# Antibody Fv against a bacterial Tail X family protein

Target: MIIYTTKDGDMLDHICWKHYGTESAVPEVLEANPGLVDLGAVLEAGVEIILPEIATPEPDQGTSLWD

Starting Fv, heavy (HC) and light (LC) chains each numbered sequentially: VH: QVQLQESGPGLVKPSETLSLTCTVSGGSVSESRVYWGWIRQPPGKGLEWIGSIYSSRSTYYNPSLKSRVTISVDTSKNQFSLKMNSMTAADTAVYYCARSAYTEIEEGFYEYYGSFDYWGQGTLVTVSS VL: QSALTQPPSVSGAPGQRVAISCTGSSADFGGDLVAHWYQQLPRTAPKLLIYGNNKRPSGVPDRFSGSQSGTSASLVITGLQPEDEADYFCQSYLYRTNISVFGTGTKVTVL

Predicted complex (target, then binder):
């Protein structure tokens, strides 16, 4: 199990991009971290975020309108 | 360096409760990203994980022992403890306390492998009439 | 009940290579065993030799190495020395249930 300890100014979508390679993991991370959504989009330092294992991120964006 | 020391009685009567304490030095029992565990070893036999406590709050137990085991923390004394009810001769063993911690794998990212990196010296508990 | 099975004993002459297996069920470990290895000298506490299948803590000689394939892991000792005569245990952590499991143990004898 992997956890991330935030720095001032961190945002969950950027954390997901760095760890998972995609922002599509944000809903699963919020589900694993009760109360995280209530902290706002920009996080303070010292927040511990559980990064659950996602074997196959399902929302595959194989067809995109902006591509 | 973190050091661990078990203490408690070496002799327990059948059906009574074992109470052991592990004193932590060179670190804090309240340290983030650390599990504090109890492991036992019957003489001449293998190691058995009893249970662990994470961040002084979340406890996890071996399913085969769960009904009679309690692990707790006393932060004021920098200790964690094991209580095991209904002791029998089969519970005669060396009891170890040990530490298991997250490893930093990348800046700010920590992974838990579940290995025990620091151990106490062990204390023999004999269950005898 | 989760289990990690090891051979009861292995032996080798000084300077030789020995290997110790550690096997779990796919039901418990999902085909991706993460094994840790401990050396226990007589009348002492276990000492961590290998964690995360193949990682050595500081101070552990590089003649100790580990690997994993599926639900099986292996500890290899090369250049076997008399002081390596000890009991060796594998261990794994089941992160979905937060359960730790120790292997059955292997006695290494140096001939």
């Amino acid at each position: 199990m992997i956890i991330y300890t935030t720095k001032d100014g961190d945002m969950l979508d950027h954390i997901c991009w760095k760890h998972y390679g995609t922002e599509s993991a944000v809903p699963e991370v919020l589900e694993a971290n009760p109360g995280l959504v209530d902290l706002g989009a920009v996080l303070e330092a010292g927040v511990e975020i559980i990064l659950p294992e996602i074997a196959t991120p399902e929302p595959d964006q194989g067809t995109s309108l902006w591509d | 360096q973190v050091q661990l020391q078990e203490s408690g009685p070496g002799l327990v009567k059948p059906s009574e409760t074992l109470s052991l304490t592990c004193t932590v030095s060179g670190g804090s029992v309240s340290e983030s990203r650390v599990y504090w565990g109890w492991i036992r070893q019957p003489p001449g036999k293998g190691l058995e994980w009893i249970g662990s406590i994470y961040s002084s709050r979340s406890t996890y137990y071996n399913p085969s022992l769960k009904s009679r085991v309690t692990i707790s923390v006393d932060t004021s004394k920098n200790q964690f403890s094991l209580k095991m009810n209904s002791m029998t001769a089969a519970d005669t063993a060396v009891y170890y306390c040990a530490r298991s911690a997250y490893t930093e794998i990348e800046e700010g990212f920590y992974e838990y492998y579940g290995s025990f990196d620091y151990w106490g010296q062990g204390t023999l508990v004999t269950v005898s009439s | 009940q989760s289990a990690l099975t090891q051979p009861p004993s292995v032996s080798g002459a000084p300077g030789q290579r020995v290997a110790i297996s550690c096997t779990g069920s796919s039901a418990d470990f999902g085909g991706d065993l993460v094994a840790h290895w401990y050396q226990q000298l007589p009348r002492t506490a276990p000492k961590l030799l290998i964690y995360g299948n193949n990682k050595r803590p500081s101070g552990v000689p590089d003649r100790f190495s580990g690997s994993q394939s599926g639900t099986s892991a292996s500890l290899v000792i090369t250049g076997l020395q008399p002081e390596d005569e000890a009991d060796y245990f594998c261990q794994s952590y089941l992160y979905r249930t937060n359960i730790s499991v120790f292997g059955t143990g292997t006695k290494v004898t140096v001939l």

All structures and binding outcomes here are computed, not measured.

## The HC loops

The first mutant is HC Y102F, at a CDR-H3 tyrosine that packs against target M1 and I3. With it installed, the Fv is predicted to be a superior binder, and it becomes the template, the best design so far and the basis for further substitutions. Phenylalanine keeps both contacts, suggesting that this nonpolar patch has no use for the hydroxyl.

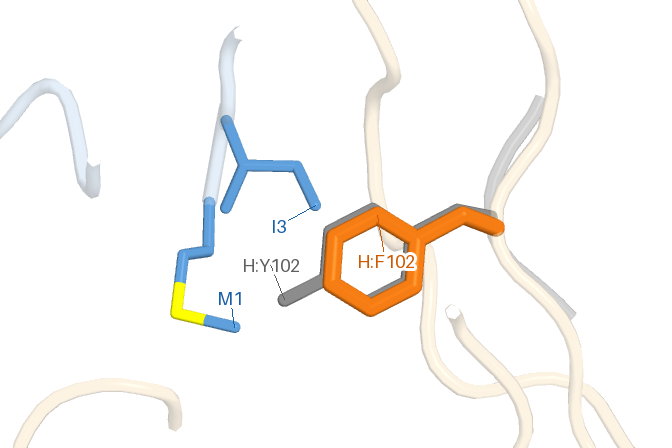
HC Y102F, with the old side chain in gray, the new one in orange and target M1 and I3 in blue. The close-ups each come from a single predicted structure, whose polar contacts are dashed; some don't hold up in repeat predictions, and the text doesn't count them.

HC F109L replaces a ring lying against target Y4, K18, H19 and L51. Against the template, it is predicted to leave a far poorer binder. Leucine reaches only target I2 and Y4, and HC R33, I105 and Y110 lose their packing. The larger ring probably anchors the loop.

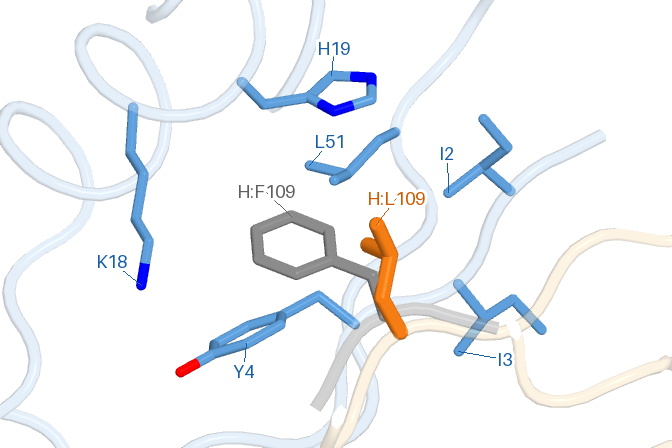
HC F109L with target I2, I3, Y4, K18, H19 and L51.

HC Y54D+I105K changes a CDR-H2 tyrosine hydrogen-bonded to target E48 and a CDR-H3 isoleucine resting on target I2. Predicted binding deteriorates. Neither new residue holds a steady contact. Aspartate may be repelled by the glutamate, and lysine is a poor match for a nonpolar partner, but their effects cannot be separated.

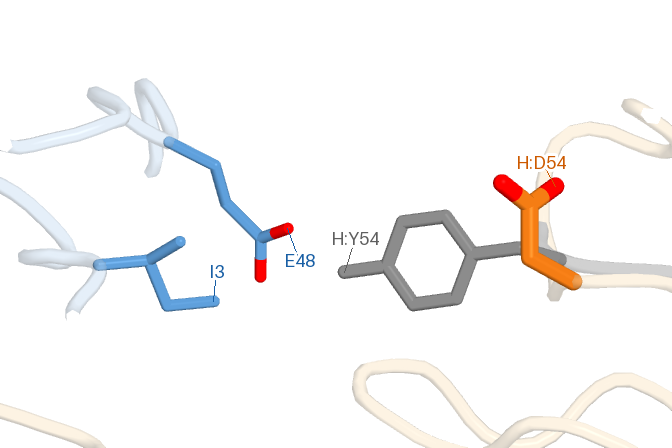
HC Y54D with target I3 and E48.

HC E107K reverses the charge of a glutamate that packs against target K7 and forms a salt bridge with it. Put simply, the Fv is expected to stick less tightly. The new lysine only grazes target Y4, and trading an attraction for like charges is the likely cost.

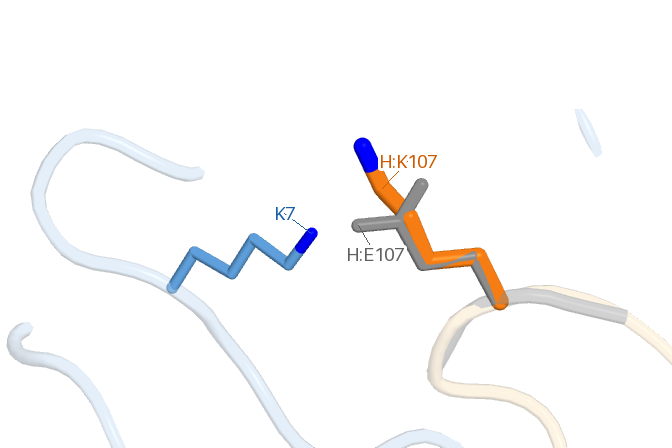
HC E107K with target K7.

## CDR-L3 and the surrounding HC contacts

HC G108S + LC Y95W alters a glycine whose backbone hydrogen-bonds to that of target T5, and a tyrosine hydrogen-bonded to target E53. This mutant is predicted to be the stronger binder and becomes the template. Serine keeps the backbone bond and adds packing on target Y4, while tryptophan spreads across target M1, A32, I50 and P52. Either gain could outweigh the lost bonds to target E53 and, from HC R33, to target T5, along with HC E107's lost packing on target K7.

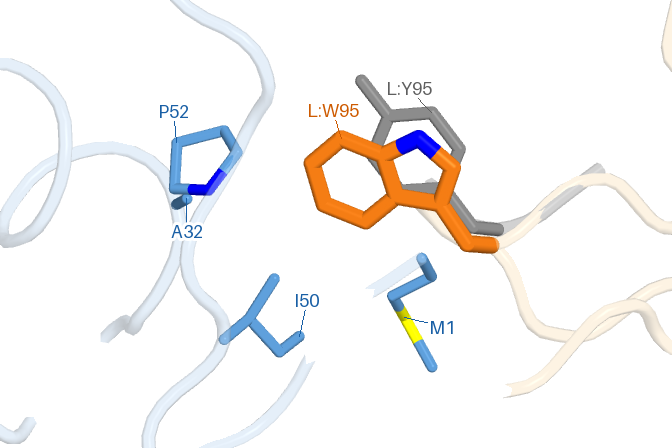
LC Y95W with target M1, A32, I50 and P52, the old binder laid onto the new pose.

HC Y54H + LC W95V replaces the tyrosine at target E48 and the tryptophan on that nonpolar patch. Modelled recognition of the target is poorer than in the template. Histidine finds no steady partner, valine just brushes target M1, and HC R33, I105 and Y112 lose packing. Valine seems too small to span the patch, though either substitution may be responsible.

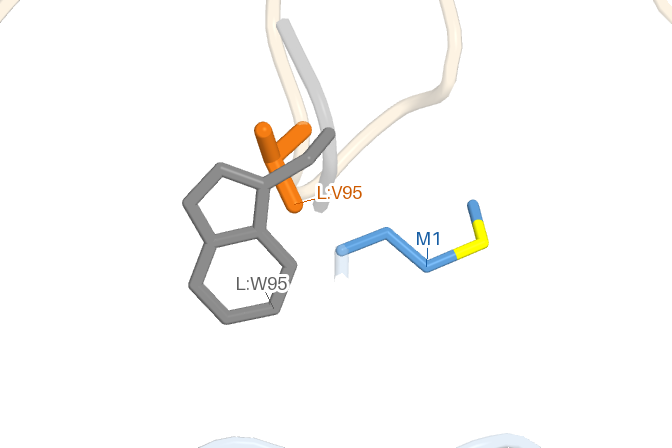
LC W95V with target M1, the old binder laid onto the new pose.

HC R33Y+R57K+E107D changes a CDR-H1 arginine packed against target I3, a CDR-H2 arginine with no steady contact, and the glutamate paired with target K7. With these installed, the Fv is predicted to bind better, and all three enter the template. HC Y33 keeps the packing and adds a hydrogen bond to target T5, HC D107 retains the salt bridge, and HC K57 stays unengaged. The added bond is a plausible reason, but no mutant isolates it.

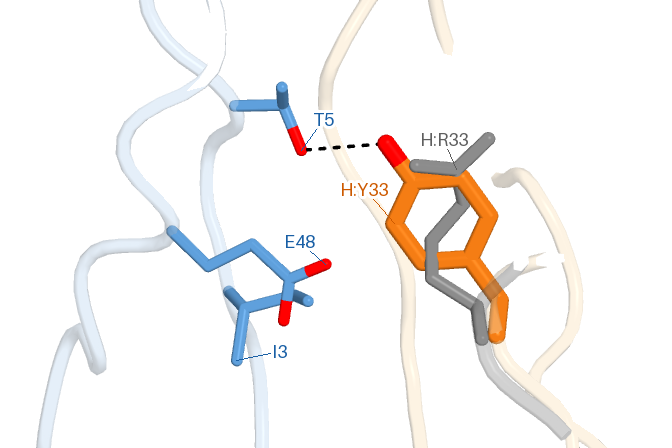
HC R33Y with target I3, T5 and E48.

LC Y93L+W95F replaces a tyrosine that skims target M1 and the tryptophan covering target M1, A32, I50 and P52. Against the template, the pair is predicted to leave a much poorer binder. Neither new residue keeps a steady contact. The HC contacts also rearrange: S32, Y35 and Y54 find new partners, while Y54, I105 and Y110 lose earlier packing. The smaller LC side chains may let the whole Fv shift.

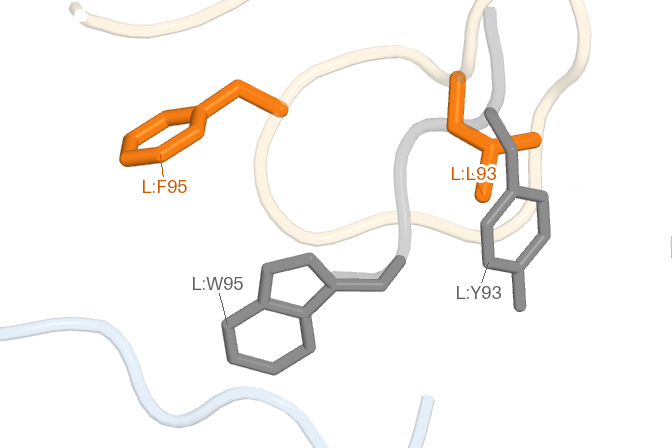
LC Y93L+W95F, the old binder laid onto the new pose, with no target residue near enough to draw.

## Along the target's strands

HC D107L+S108E+Y110F changes the salt-bridge partner of target K7, the serine at target Y4 and T5, and a tyrosine that meets target I3 through packing and a backbone hydrogen bond. Computed binding falls below the template's. HC E108 and F110 preserve their predecessors' contacts, and the glutamate adds packing on target K7, but leucine makes no steady contact. The missing salt bridge is a likely contributor.

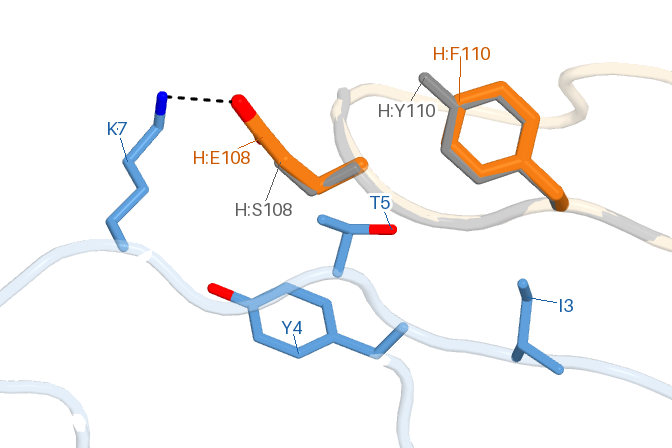
HC S108E+Y110F with target I3, Y4, T5 and K7.

HC F102L + LC Y93D removes the ring on target M1 and I3 and the tyrosine at the edge of target M1. In short, the Fv is expected to stick far less tightly. Leucine holds only target I3, and aspartate has no steady partner. LC W95 loses target M1 and A32, and HC Y110 its packing on target I3, although HC F109 gains target I2. Together the substitutions appear to dismantle the aromatic cluster around the methionine.

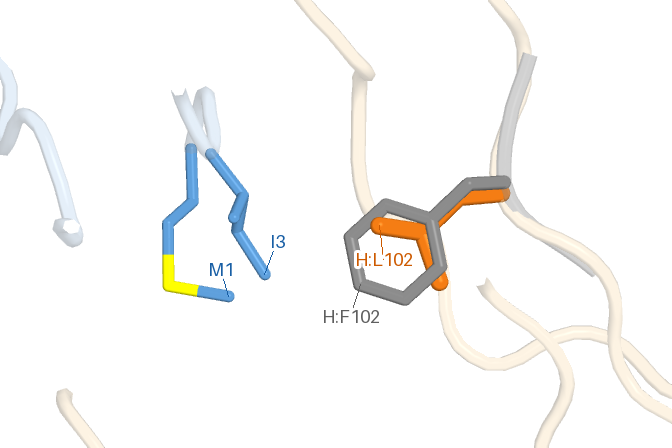
HC F102L with target M1 and I3.

HC Y110V changes only the tyrosine that packs and pairs backbones with target I3. Versus the template, this mutant is predicted to be much the weaker binder. Valine keeps both interactions, and only HC Y33's packing on target I3 disappears. The ring may support its neighbours, but the contacts do not explain so large a drop.

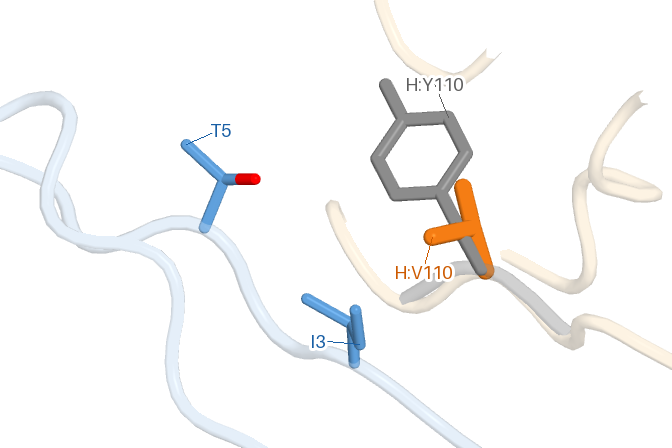
HC Y110V with target I3 and T5.

HC Y54I replaces the tyrosine that both packs against and hydrogen-bonds to target E48. Modelled recognition is far poorer than in the template. Isoleucine makes no steady contact, like aspartate and histidine before it, so the position probably needs tyrosine's reach and hydroxyl.

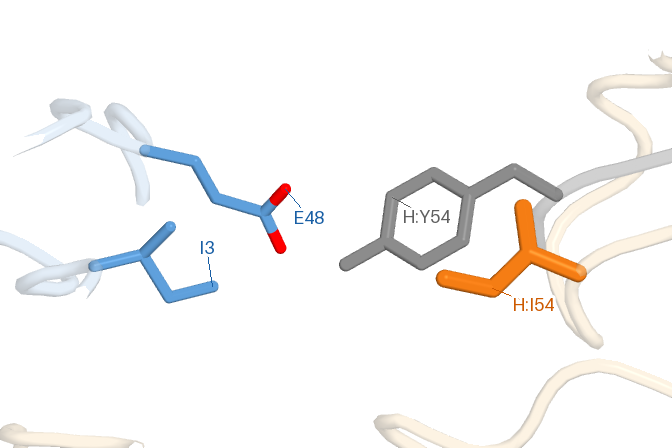
HC Y54I with target I3 and E48.

HC Y110P returns to the tyrosine paired with target I3. With proline installed, the Fv is predicted to be a greatly inferior binder. No reliable pose emerges, so new contacts cannot be read. Proline lacks a backbone NH and restricts the chain, which could disrupt strand pairing.

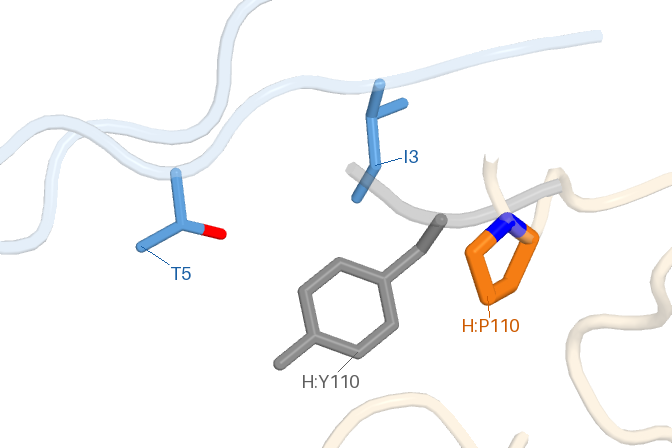
HC Y110P laid onto the template's pose, with target I3 and T5.

HC Y110D puts aspartate in place of the same ring on target I3. Against the template, it is predicted to leave a far poorer binder. The pose is again uncertain. A short, charged side chain probably suits this nonpolar neighbour badly and, like valine and proline, cannot stand in for the ring.

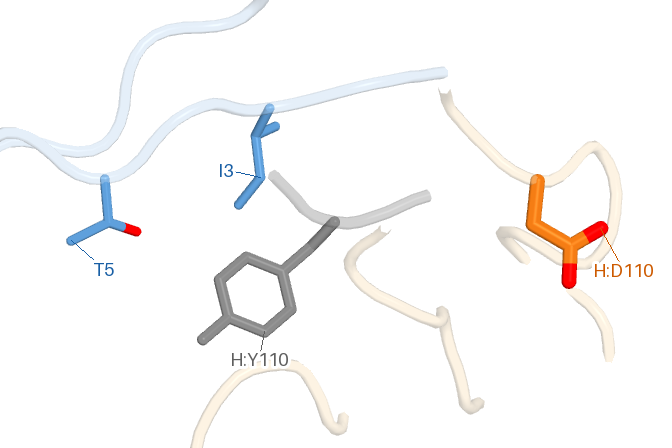
HC Y110D laid onto the template's pose, with target I3 and T5.

HC Y33W+S108T+Y112D alters the tyrosine at target I3 and T5, the serine at target Y4 and T5, and a tyrosine that packs and pairs backbones with target M1. Predicted binding deteriorates sharply. The Fv cannot be placed with confidence, so crowding from the larger residues and charge beside the methionine remain only possible causes.

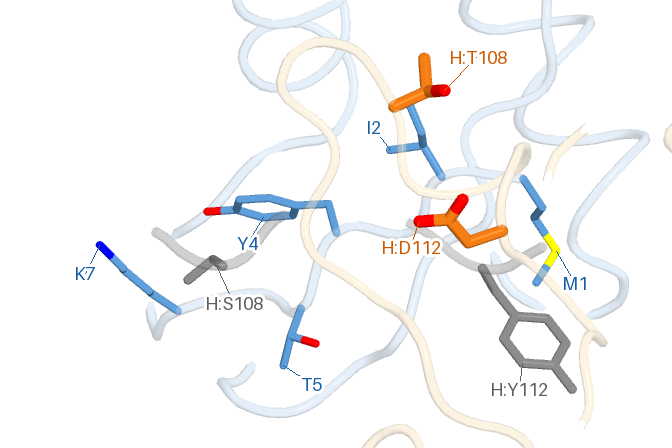
HC S108T+Y112D laid onto the template's pose, with target M1, I2, Y4, T5 and K7.

## The whole interface

The best design carries HC R33Y+R57K+Y102F+E107D+G108S and LC Y95W. It is predicted to bind far better than the starting Fv, with a confidently modelled interface.

Final Fv: VH: QVQLQESGPGLVKPSETLSLTCTVSGGSVSESYVYWGWIRQPPGKGLEWIGSIYSSKSTYYNPSLKSRVTISVDTSKNQFSLKMNSMTAADTAVYYCARSAFTEIEDSFYEYYGSFDYWGQGTLVTVSS VL: QSALTQPPSVSGAPGQRVAISCTGSSADFGGDLVAHWYQQLPRTAPKLLIYGNNKRPSGVPDRFSGSQSGTSASLVITGLQPEDEADYFCQSYLWRTNISVFGTGTKVTVL

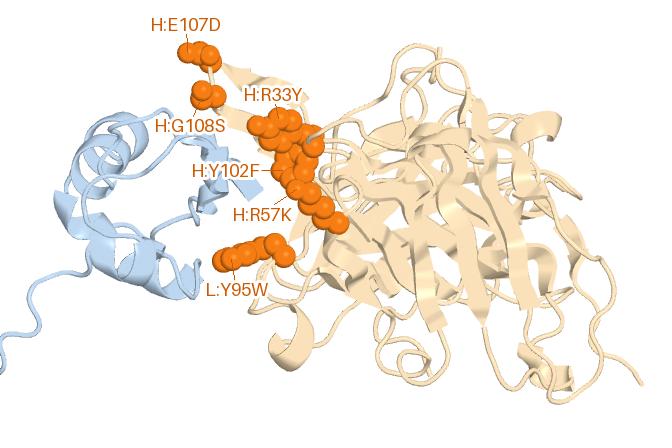
The final complex, with the target pale blue, the binder pale orange and side chains that differ from the start as orange spheres.

The predictions favor a CDR-H3 that runs along the target's first strand, with HC S108, Y110 and Y112 making backbone hydrogen bonds to target T5, I3 and M1. Around it they favor large aromatic side chains: HC F102 on target M1 and I3, HC F109 against target Y4, K18, H19 and L51, HC Y110 on target I3, and LC W95 across target M1, A32, I50 and P52. The preferred polar partners are HC Y54 for target E48, an acidic residue at HC 107 for target K7, and HC Y33 for target T5. Support for HC Y33, HC S108 and LC W95 comes only from combined substitutions.

The predictions disfavor shrinking these rings, placing charge against the nonpolar contacts, facing target K7 with another lysine, and putting proline in the paired strand.